# Side-chain replacements in a minibinder against a ferritin/DPS domain-containing protein

Our target was a ferritin/DPS domain-containing protein from Mycoplasmatota.

Target sequence: MNKLNYLYTLQASLSVLSLKIKNAHWHLQGETFFEVHEELDKLHEEVSSFTDEVAEKLVMFDMLALGSYQEVLKQSLVSEVEAKHWSVKEVSTTFAHDLKVVLDFIGTLENIDFRVQPVLDEIVLMLHKKVWMFSKLSK

Starting binder: GEGPELTPEKRRKMKIVLKLAEKYAEEYYEARKAGDEEALAEIMRDLFAEYKKQVGDDEPLPKYERLAKRYLDAQAAAEEREEEEEQ

Backbone model:
């Protein structure tokens, strides 16, 4: 049987990323504020939706999804950050990096269960596009 | 804060670090379960010795070391959780 432990890592990483996106969304300052503020909201919606889909996959395999902040923090590839003011440049570099870490993690996976593969494909499409988009903000 | 952009070389280095971390993940998990701090340190040294061979740099950047450690700790915790669920 193929291991499913990567679903915990994904749920955790997307969960930490979700709060980090809101931190940036709430505390954004600078030029192009309205546009970047809106893009962060859109990113949060997609990340939150995929977090739910990943958690539900765990439940479909008769496993408990992660349900506490401590457990999420232990298993996340994305590091949290304390509240601060964010420049557009910081948004660009931080999220391009964090999204790329999650994308690359998925790229290391082998022997993915066929019932999981479709949701990973959707996540990959979102991550690949968002890495590109957020990388362009620093230009 | 403001890190450098994701250049092709940075993307390559990040991918190499994660691939190497995955290679050591099982050994790291077993050392962690045993409480063997010296083995954990040795795994990190071996990982970055191999990284230097592939990349050609003398010293890994601290951010790649943090990325590898976070990966290894996260995978170990996920493995532990999966084993608990199977019991």
């Amino acid at each position: 049987m193929n291991k499913l432990n990567y679903l915990y890592t994904l749920q955790a990483s997307l969960s930490v990323l979700s709060l980090k996106i809101k931190n940036a969304h709430w505390h954004l300052q600078g030029e192009t504020f309205f546009e970047v503020h809106e893009e962060l909201d859109k990113l949060h919606e997609e990340v939150s939706s995929f977090t739910d889909e990943v958690a539900e996959k765990l439940v479909m395999f008769d496993m408990l999804a992660l349900g506490s902040y401590q457990e999420v923090l232990k298993q996340s590839l994305v590091s949290e950050v304390e509240a601060k003011h964010w420049s557009v440049k910081e948004v660009s570099t931080t999220f391009a990096h964090d999204l790329k870490v999650v994308l690359d993690f998925i790229g290391t996976l082998e022997n993915i269960d066929f019932r999981v593969q479709p949701v990973l494909d959707e996540i990959v499409l979102m991550l690949h596009k968002k890495v590109w988009m957020f990388s362009k903000l620093s230009k | 804060g403001e890190g450098p952009e994701l250049t092709p070389e940075k993307r390559r280095k990040m991918k190499i670090v994660l691939k190497l971390a995955e290679k050591y993940a099982e050994e790291y998990y077993e050392a962690r379960k045993a409480g063997d701090e010296e083995a954990l340190a040795e795994i990190m040294r071996d990982l970055f010795a191999e990284y230097k061979k592939q990349v050609g740099d003398d010293e890994p950047l601290p951010k790649y070391e943090r990325l590898a450690k976070r990966y290894l700790d996260a995978q170990a915790a996920a493995e532990e959780r999966e084993e608990e669920e199977e019991q």

Every structure and outcome here was computed, and none was measured.

## R81A

Let's begin in the binder's third helix, where Arg81 became alanine. The starting design, our first template, could not be placed reliably on the target, so the arginine's partners were unknown. Bearing R81A, the binder was predicted to bind less strongly. Its placement stayed uncertain, leaving no contacts to explain why.

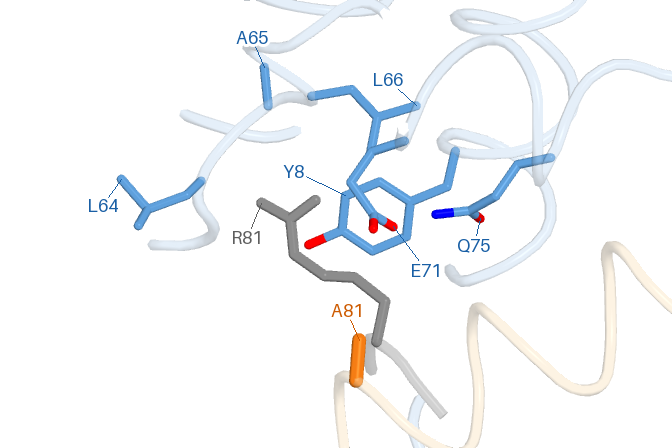
R81A near target Tyr8, Leu64 and Glu71, with the old side chain gray, the new one orange and target residues blue. The close-ups each come from a single predicted structure, whose polar contacts are dashed; a bond that most other predictions lack is treated as absent in the text.

## E85Q

One turn along, Glu85, also without known partners, became glutamine. With E85Q present, the binder's predicted hold tightened, and this variant became the template. A definite binding mode emerged, with Gln85 against target Leu64, although that contact alone hardly explained the gain.

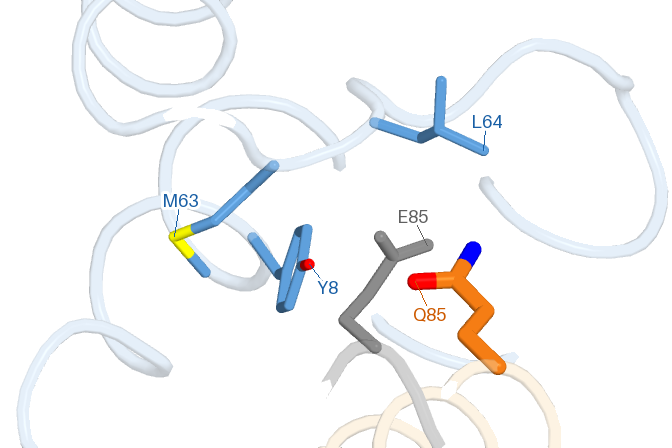
E85Q beside target Tyr8, Met63 and Leu64.

## R81L

Next, leucine replaced binder Arg81. In the template, the arginine formed a salt bridge with target Glu71, lay against Leu64 and Leu66, and hydrogen-bonded to Tyr8 and the backbone of Leu64 and Ala65. The prediction for R81L: a far worse binder, with no dependable placement. Leucine offers neither a charge nor side-chain hydrogen bonds, which this site probably needed.

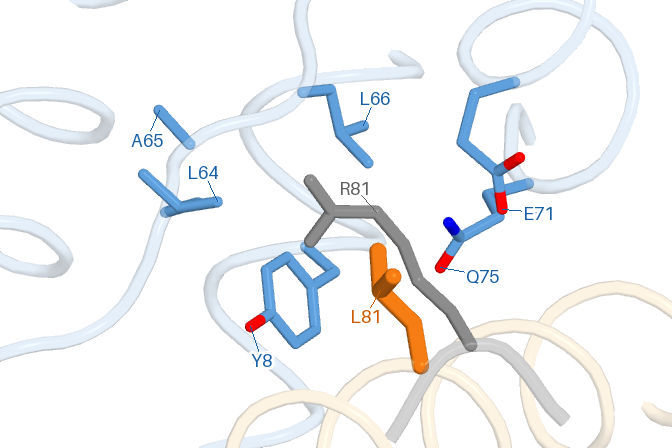
R81L with target Tyr8, Leu64, Ala65, Leu66 and Glu71.

## R11S/E22R

Now to the binder's first helix. Arg11, which rested on target Lys100, became serine, and Glu22, which had no lasting partner, became arginine. Bearing both replacements, the binder was predicted to bind far more strongly, and it became the template.

Ser11 hydrogen-bonded to target Lys100, while Arg22 lay against target Thr108 and bonded to its backbone. Farther off, binder Glu82 engaged target Leu4 and Asn5. Removing a positive charge beside a lysine may have eased repulsion, and the long arginine may have added an anchor, but this variant could not separate the two.

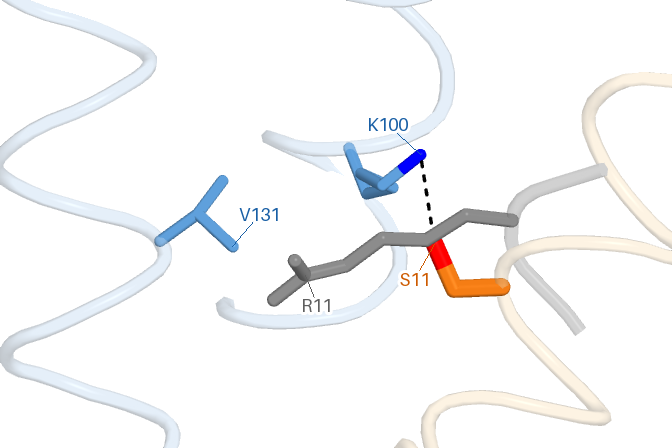
R11S with target Lys100 and Val131.

## S11F

Binder Ser11, hydrogen-bonded to target Lys100, then became phenylalanine. With S11F present, the modelled hold loosened. The ring only grazed Lys100, and binder Leu6 and Arg22 lost their packing on target Ala96 and Thr108, though contacts formed elsewhere. Position 11 seemed to suit a small polar side chain.

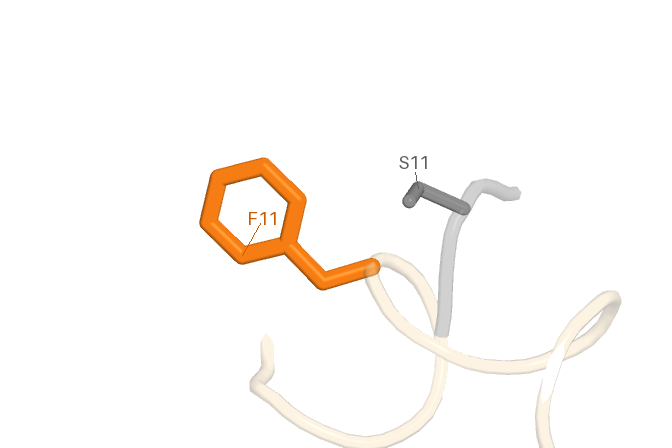
S11F, with the old binder laid onto the new pose.

## R22E/E79L

Here binder Arg22, on target Thr108, returned to glutamate, and Glu79 in the third helix, salt-bridged to target Lys3, became leucine. R22E/E79L: a worse binder, by prediction. Glu22 still touched Thr108 but made no bond to its backbone, and Leu79 lay against target Asn5 with the salt bridge gone. Either lost polar link could have been responsible.

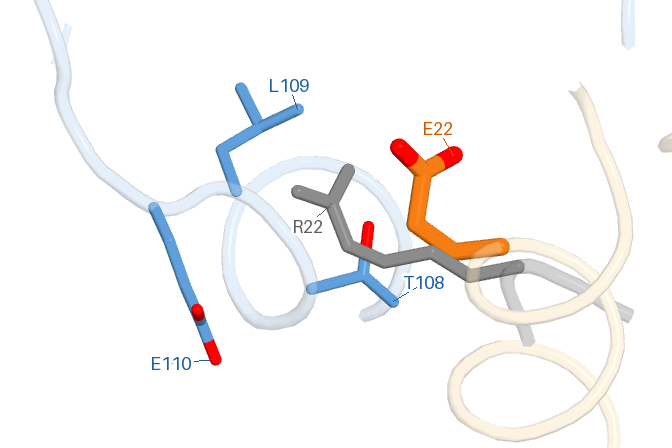
R22E near target Thr108, Leu109 and Glu110.

## K15Q

Lys15, in the binder's first helix, leaned on target Asp104 and was changed to glutamine. Bearing K15Q, the binder was expected to bind with about the same strength, so the template stayed. Gln15 kept that contact, suggesting that a positive charge was dispensable here, even beside an aspartate.

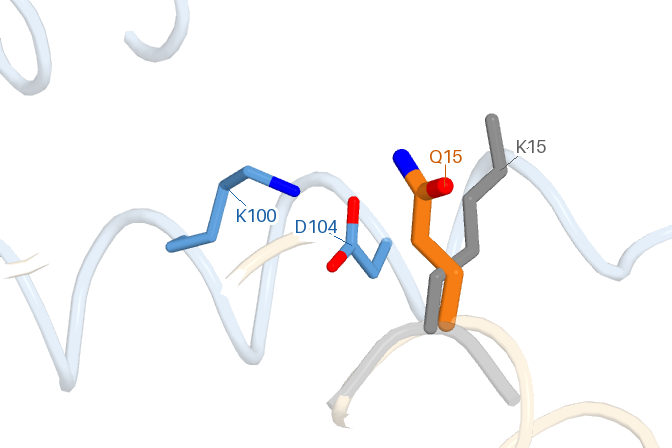
K15Q beside target Lys100 and Asp104.

## M14V/R22E

In the same helix, Met14 lay across target His97, Lys100 and Val101. It became valine, while binder Arg22, on target Thr108, became glutamate. With both present, the computed hold loosened greatly. Val14 touched target Asp104 instead, and Glu22 found no stable partner. The helix had plausibly lost two supports at once.

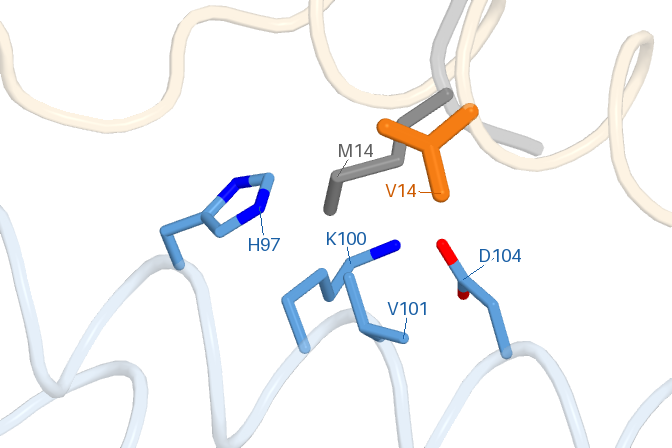
M14V among target His97, Lys100, Val101 and Asp104.

## G3F

What about the binder's N-terminal loop? Gly3, which made no consistent contact, became phenylalanine. G3F: essentially no change in predicted binding, and no new template. The ring met target His97, and binder Glu5 paired with target Lys139. Perhaps ordering a flexible tail cost as much as those contacts returned.

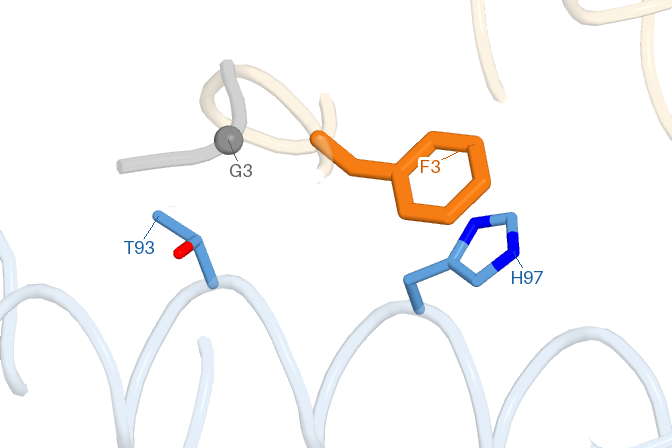
G3F near target Thr93 and His97.

## L18F

Back in the first helix, binder Leu18, which touched target Asp104, became phenylalanine. Bearing L18F, the binder was modelled as binding about as strongly, and the replacement was not kept. The ring reached target Leu77, Asp104, Phe105 and Thr108, but binder Leu67 and Ala78 came away from target Val101 and Tyr8. The extra bulk apparently traded some contacts for others.

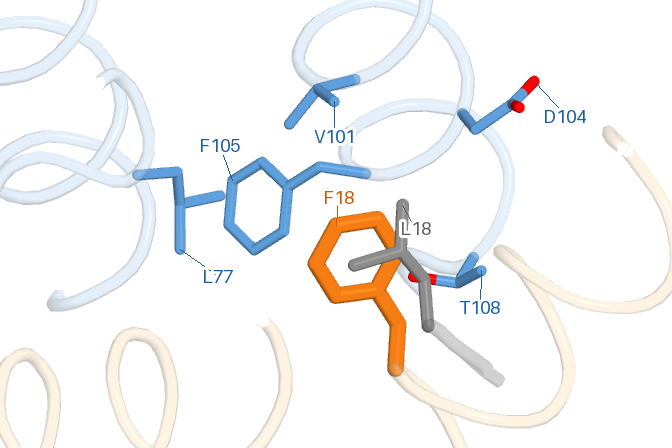
L18F among target Leu77, Asp104, Phe105 and Thr108.

## L67P/D73N

In the binder's third helix, Leu67, resting on target Val101, became proline, and Asp73, just brushing target Lys74, became asparagine. With this pair present, the predicted hold loosened sharply, and the binder no longer had a reliable position. Proline lacks the backbone hydrogen a helix relies on, making it the likelier cause, though neither replacement was tried alone.

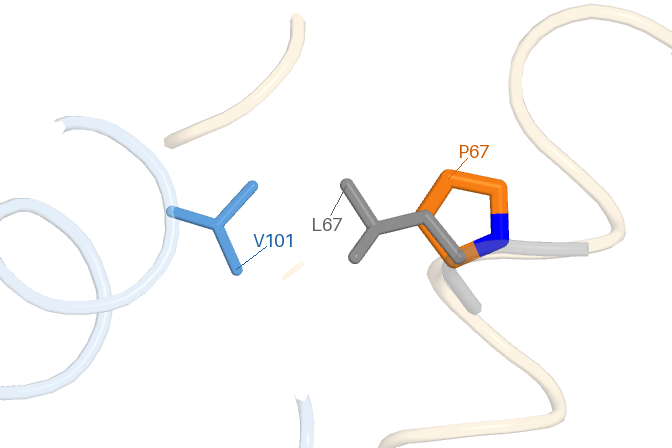
L67P beside target Val101.

## G3E/Q85E

This variant put glutamate near both ends of the binder, replacing the unengaged Gly3 and also Gln85, which touched target Met63 and Leu64 and bonded to the latter's backbone. G3E/Q85E: about the same computed binding, so the template stood.

Glu3 met target Thr93 and His97, and Glu85 kept the glutamine's contacts. The earlier benefit of glutamine may have depended on its setting, or Glu3 may have offset a loss.

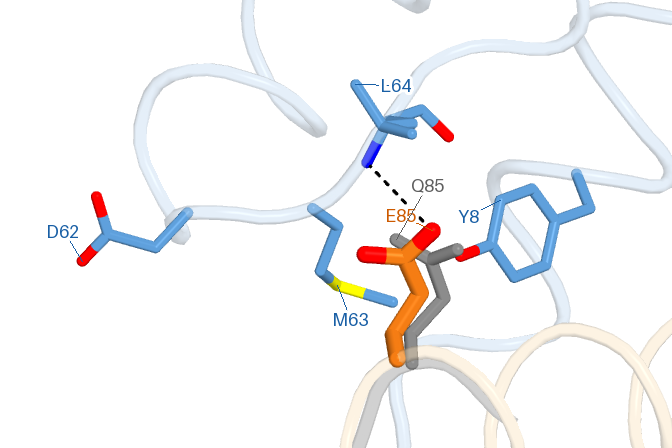
Q85E with target Tyr8, Asp62, Met63 and Leu64.

## M14V

Now valine alone replaced binder Met14, the residue spanning target His97, Lys100 and Val101. Bearing M14V, the binder was predicted to bind less strongly. Val14 again touched only target Asp104, probably because a short, branched side chain could not match methionine's reach. The same template had suffered more from M14V/R22E, which suggested that Arg22 made its own contribution.

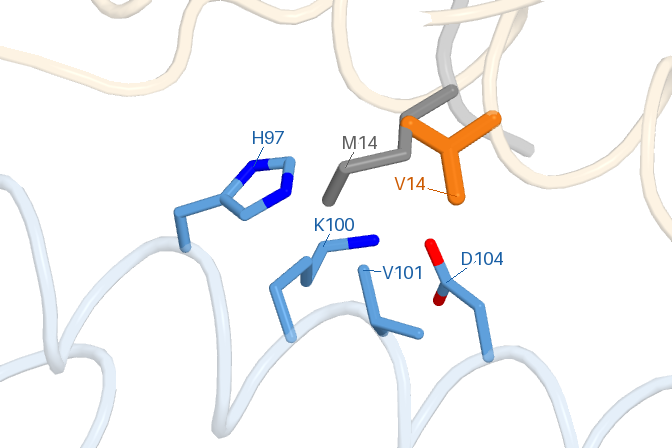
M14V with target His97, Lys100, Val101 and Asp104.

## E2D/E5W

In the binder's N-terminal loop, Glu2, with no regular partner, became aspartate, and Glu5, which skimmed target Lys89, Thr93 and Ser138, became tryptophan. With both present, the expected hold loosened. Asp2 stayed free, and Trp5 only grazed Thr93. At the far end, binder Glu82 and Gln85 lost hydrogen bonds to the target backbone, a shift the local contacts did not explain.

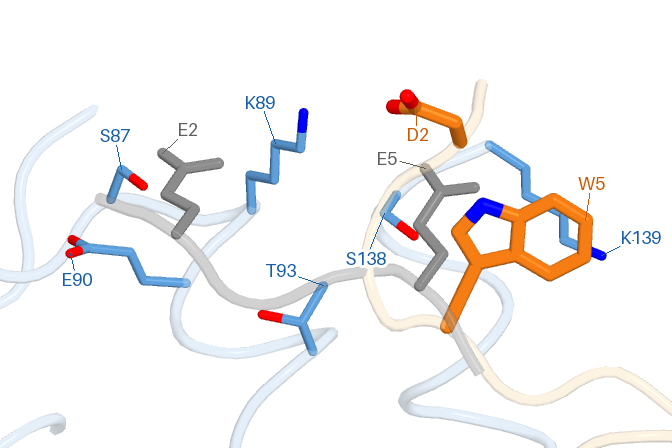
E2D/E5W with target Lys89, Thr93, Ser138 and Lys139.

## Y71A

Tyr71, in the binder's third helix, lay against target Leu77 and Phe105 and was replaced by alanine. The prediction for Y71A: a far better binder, and our new template.

Ala71 scarcely reached Leu77, but binder Leu18 gained target Val101, binder Ala77 met target Lys74, and binder Arg81 hydrogen-bonded to target Tyr8. Some links were lost, including the bond from Arg22 to the target backbone. One reading is that the bulky ring had kept the helices from settling onto the surface.

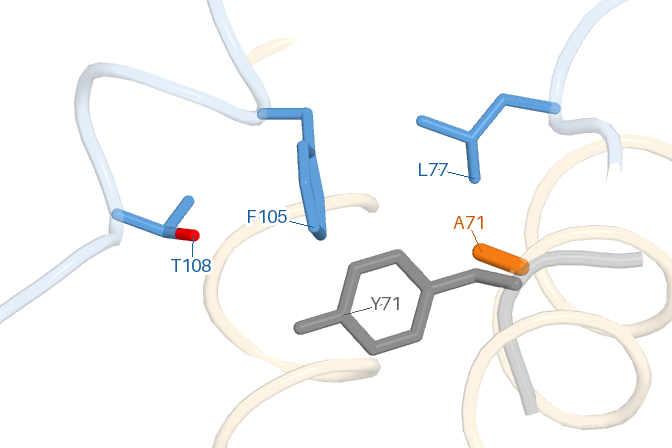
Y71A near target Leu77, Phe105 and Thr108.

## R70T

Next door, binder Arg70, which touched target Leu77 and Ser79, became threonine. Bearing R70T, the binder had about the same predicted strength, and the template was retained. Thr70 kept Leu77 but not Ser79, and binder Arg81 lost its bond to target Tyr8. Neither length nor charge seemed essential at position 70.

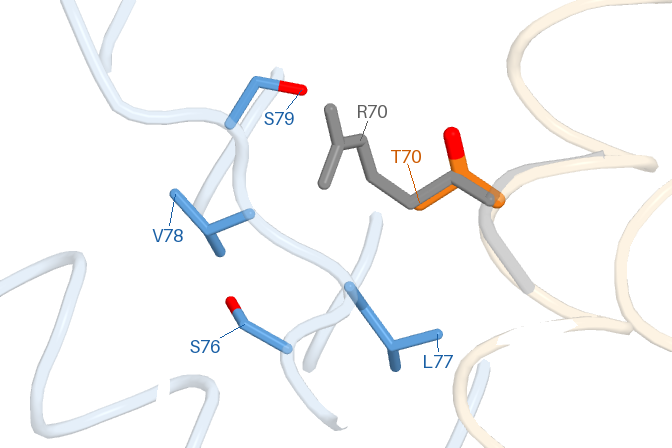
R70T beside target Ser76, Leu77, Val78 and Ser79.

## L18D/E79L

Binder Leu18, now against target Val101 and Asp104, became aspartate, while binder Glu79, paired with target Lys3, became leucine. With both present, the modelled hold loosened drastically, and no trustworthy placement remained. A carboxylate beside a valine and another aspartate was probably costly, but the salt bridge was removed too, so the blame could not be divided.

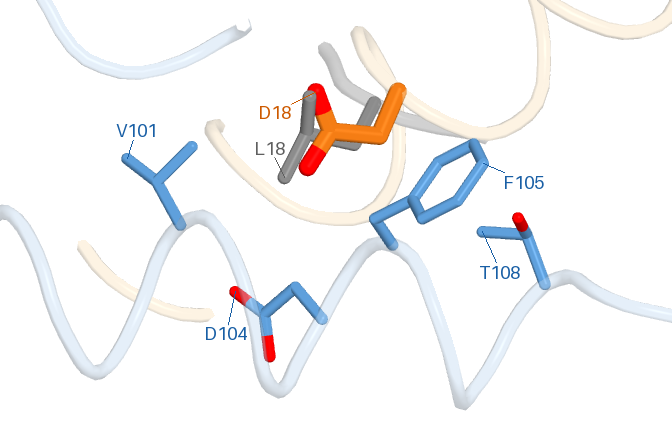
L18D among target Val101, Asp104, Phe105 and Thr108.

## A77N

Ala77, in the binder's third helix, sat against target Lys74 and Gln75 and became asparagine. A77N: no real change in predicted binding, so alanine stayed. Asn77 kept both contacts and added a hydrogen bond to the Lys74 backbone, which may merely have replaced a bond to water.

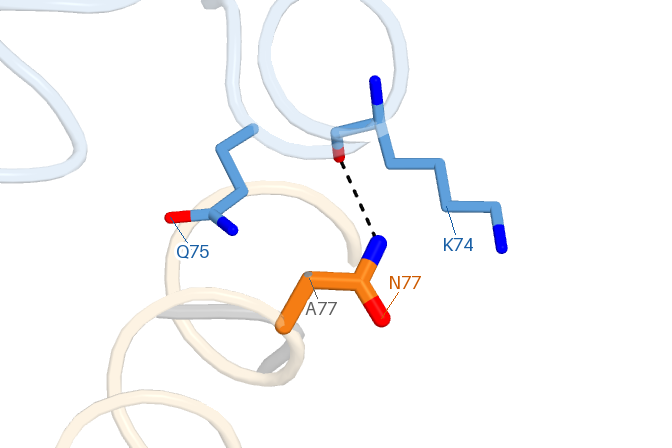
A77N beside target Lys74 and Gln75.

## R11S/E22R/Y71A/E85Q

The best design overall carried these four replacements. It was predicted to bind far better than the start, with a confidently modelled interface.

Final binder: GEGPELTPEKSRKMKIVLKLARKYAEEYYEARKAGDEEALAEIMRDLFAEYKKQVGDDEPLPKYERLAKRALDAQAAAEEREEEQEQ

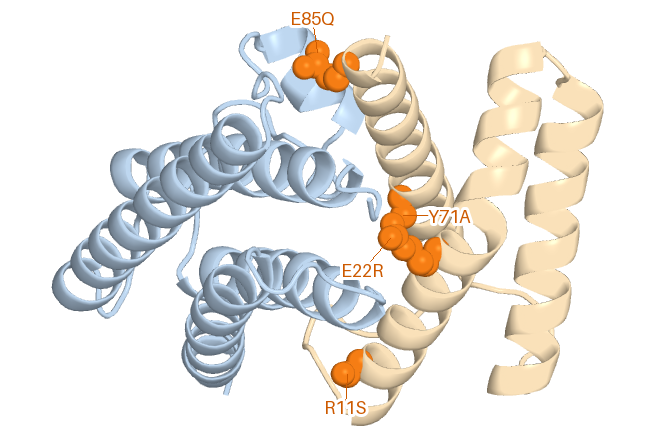
The final complex, with the target pale blue, the binder pale orange and side chains that differ from the start as orange spheres.

So what did this target want? Along the binder's first helix, the predictions favored a small polar residue at 11 facing target Lys100, a long, flexible hydrophobic residue at 14 across target His97, Lys100 and Val101, and arginine over glutamate at 22 by target Thr108. Position 18 accepted either leucine or phenylalanine.

Along the third helix, they favored a small side chain at 71 and arginine at 81, where it could reach target Glu71, Tyr8 and the nearby backbone. Glutamine at 85, on target Leu64, helped early, though glutamate later made the same contacts. Binder Leu67 on target Val101, binder Glu79 on target Lys3, and binder Glu82 on target Lys3 through Asn5 also supported the modelled interface, but none was tested alone. Positions 3, 15, 70 and 77 tolerated the replacements tried without benefit.

The predictions argued against aromatic bulk at 11 or 71, shortening Met14 and removing Arg81. Less directly, through paired replacements, they also argued against an acid at 18, proline at 67, leucine at 79 and E2D/E5W in the loop.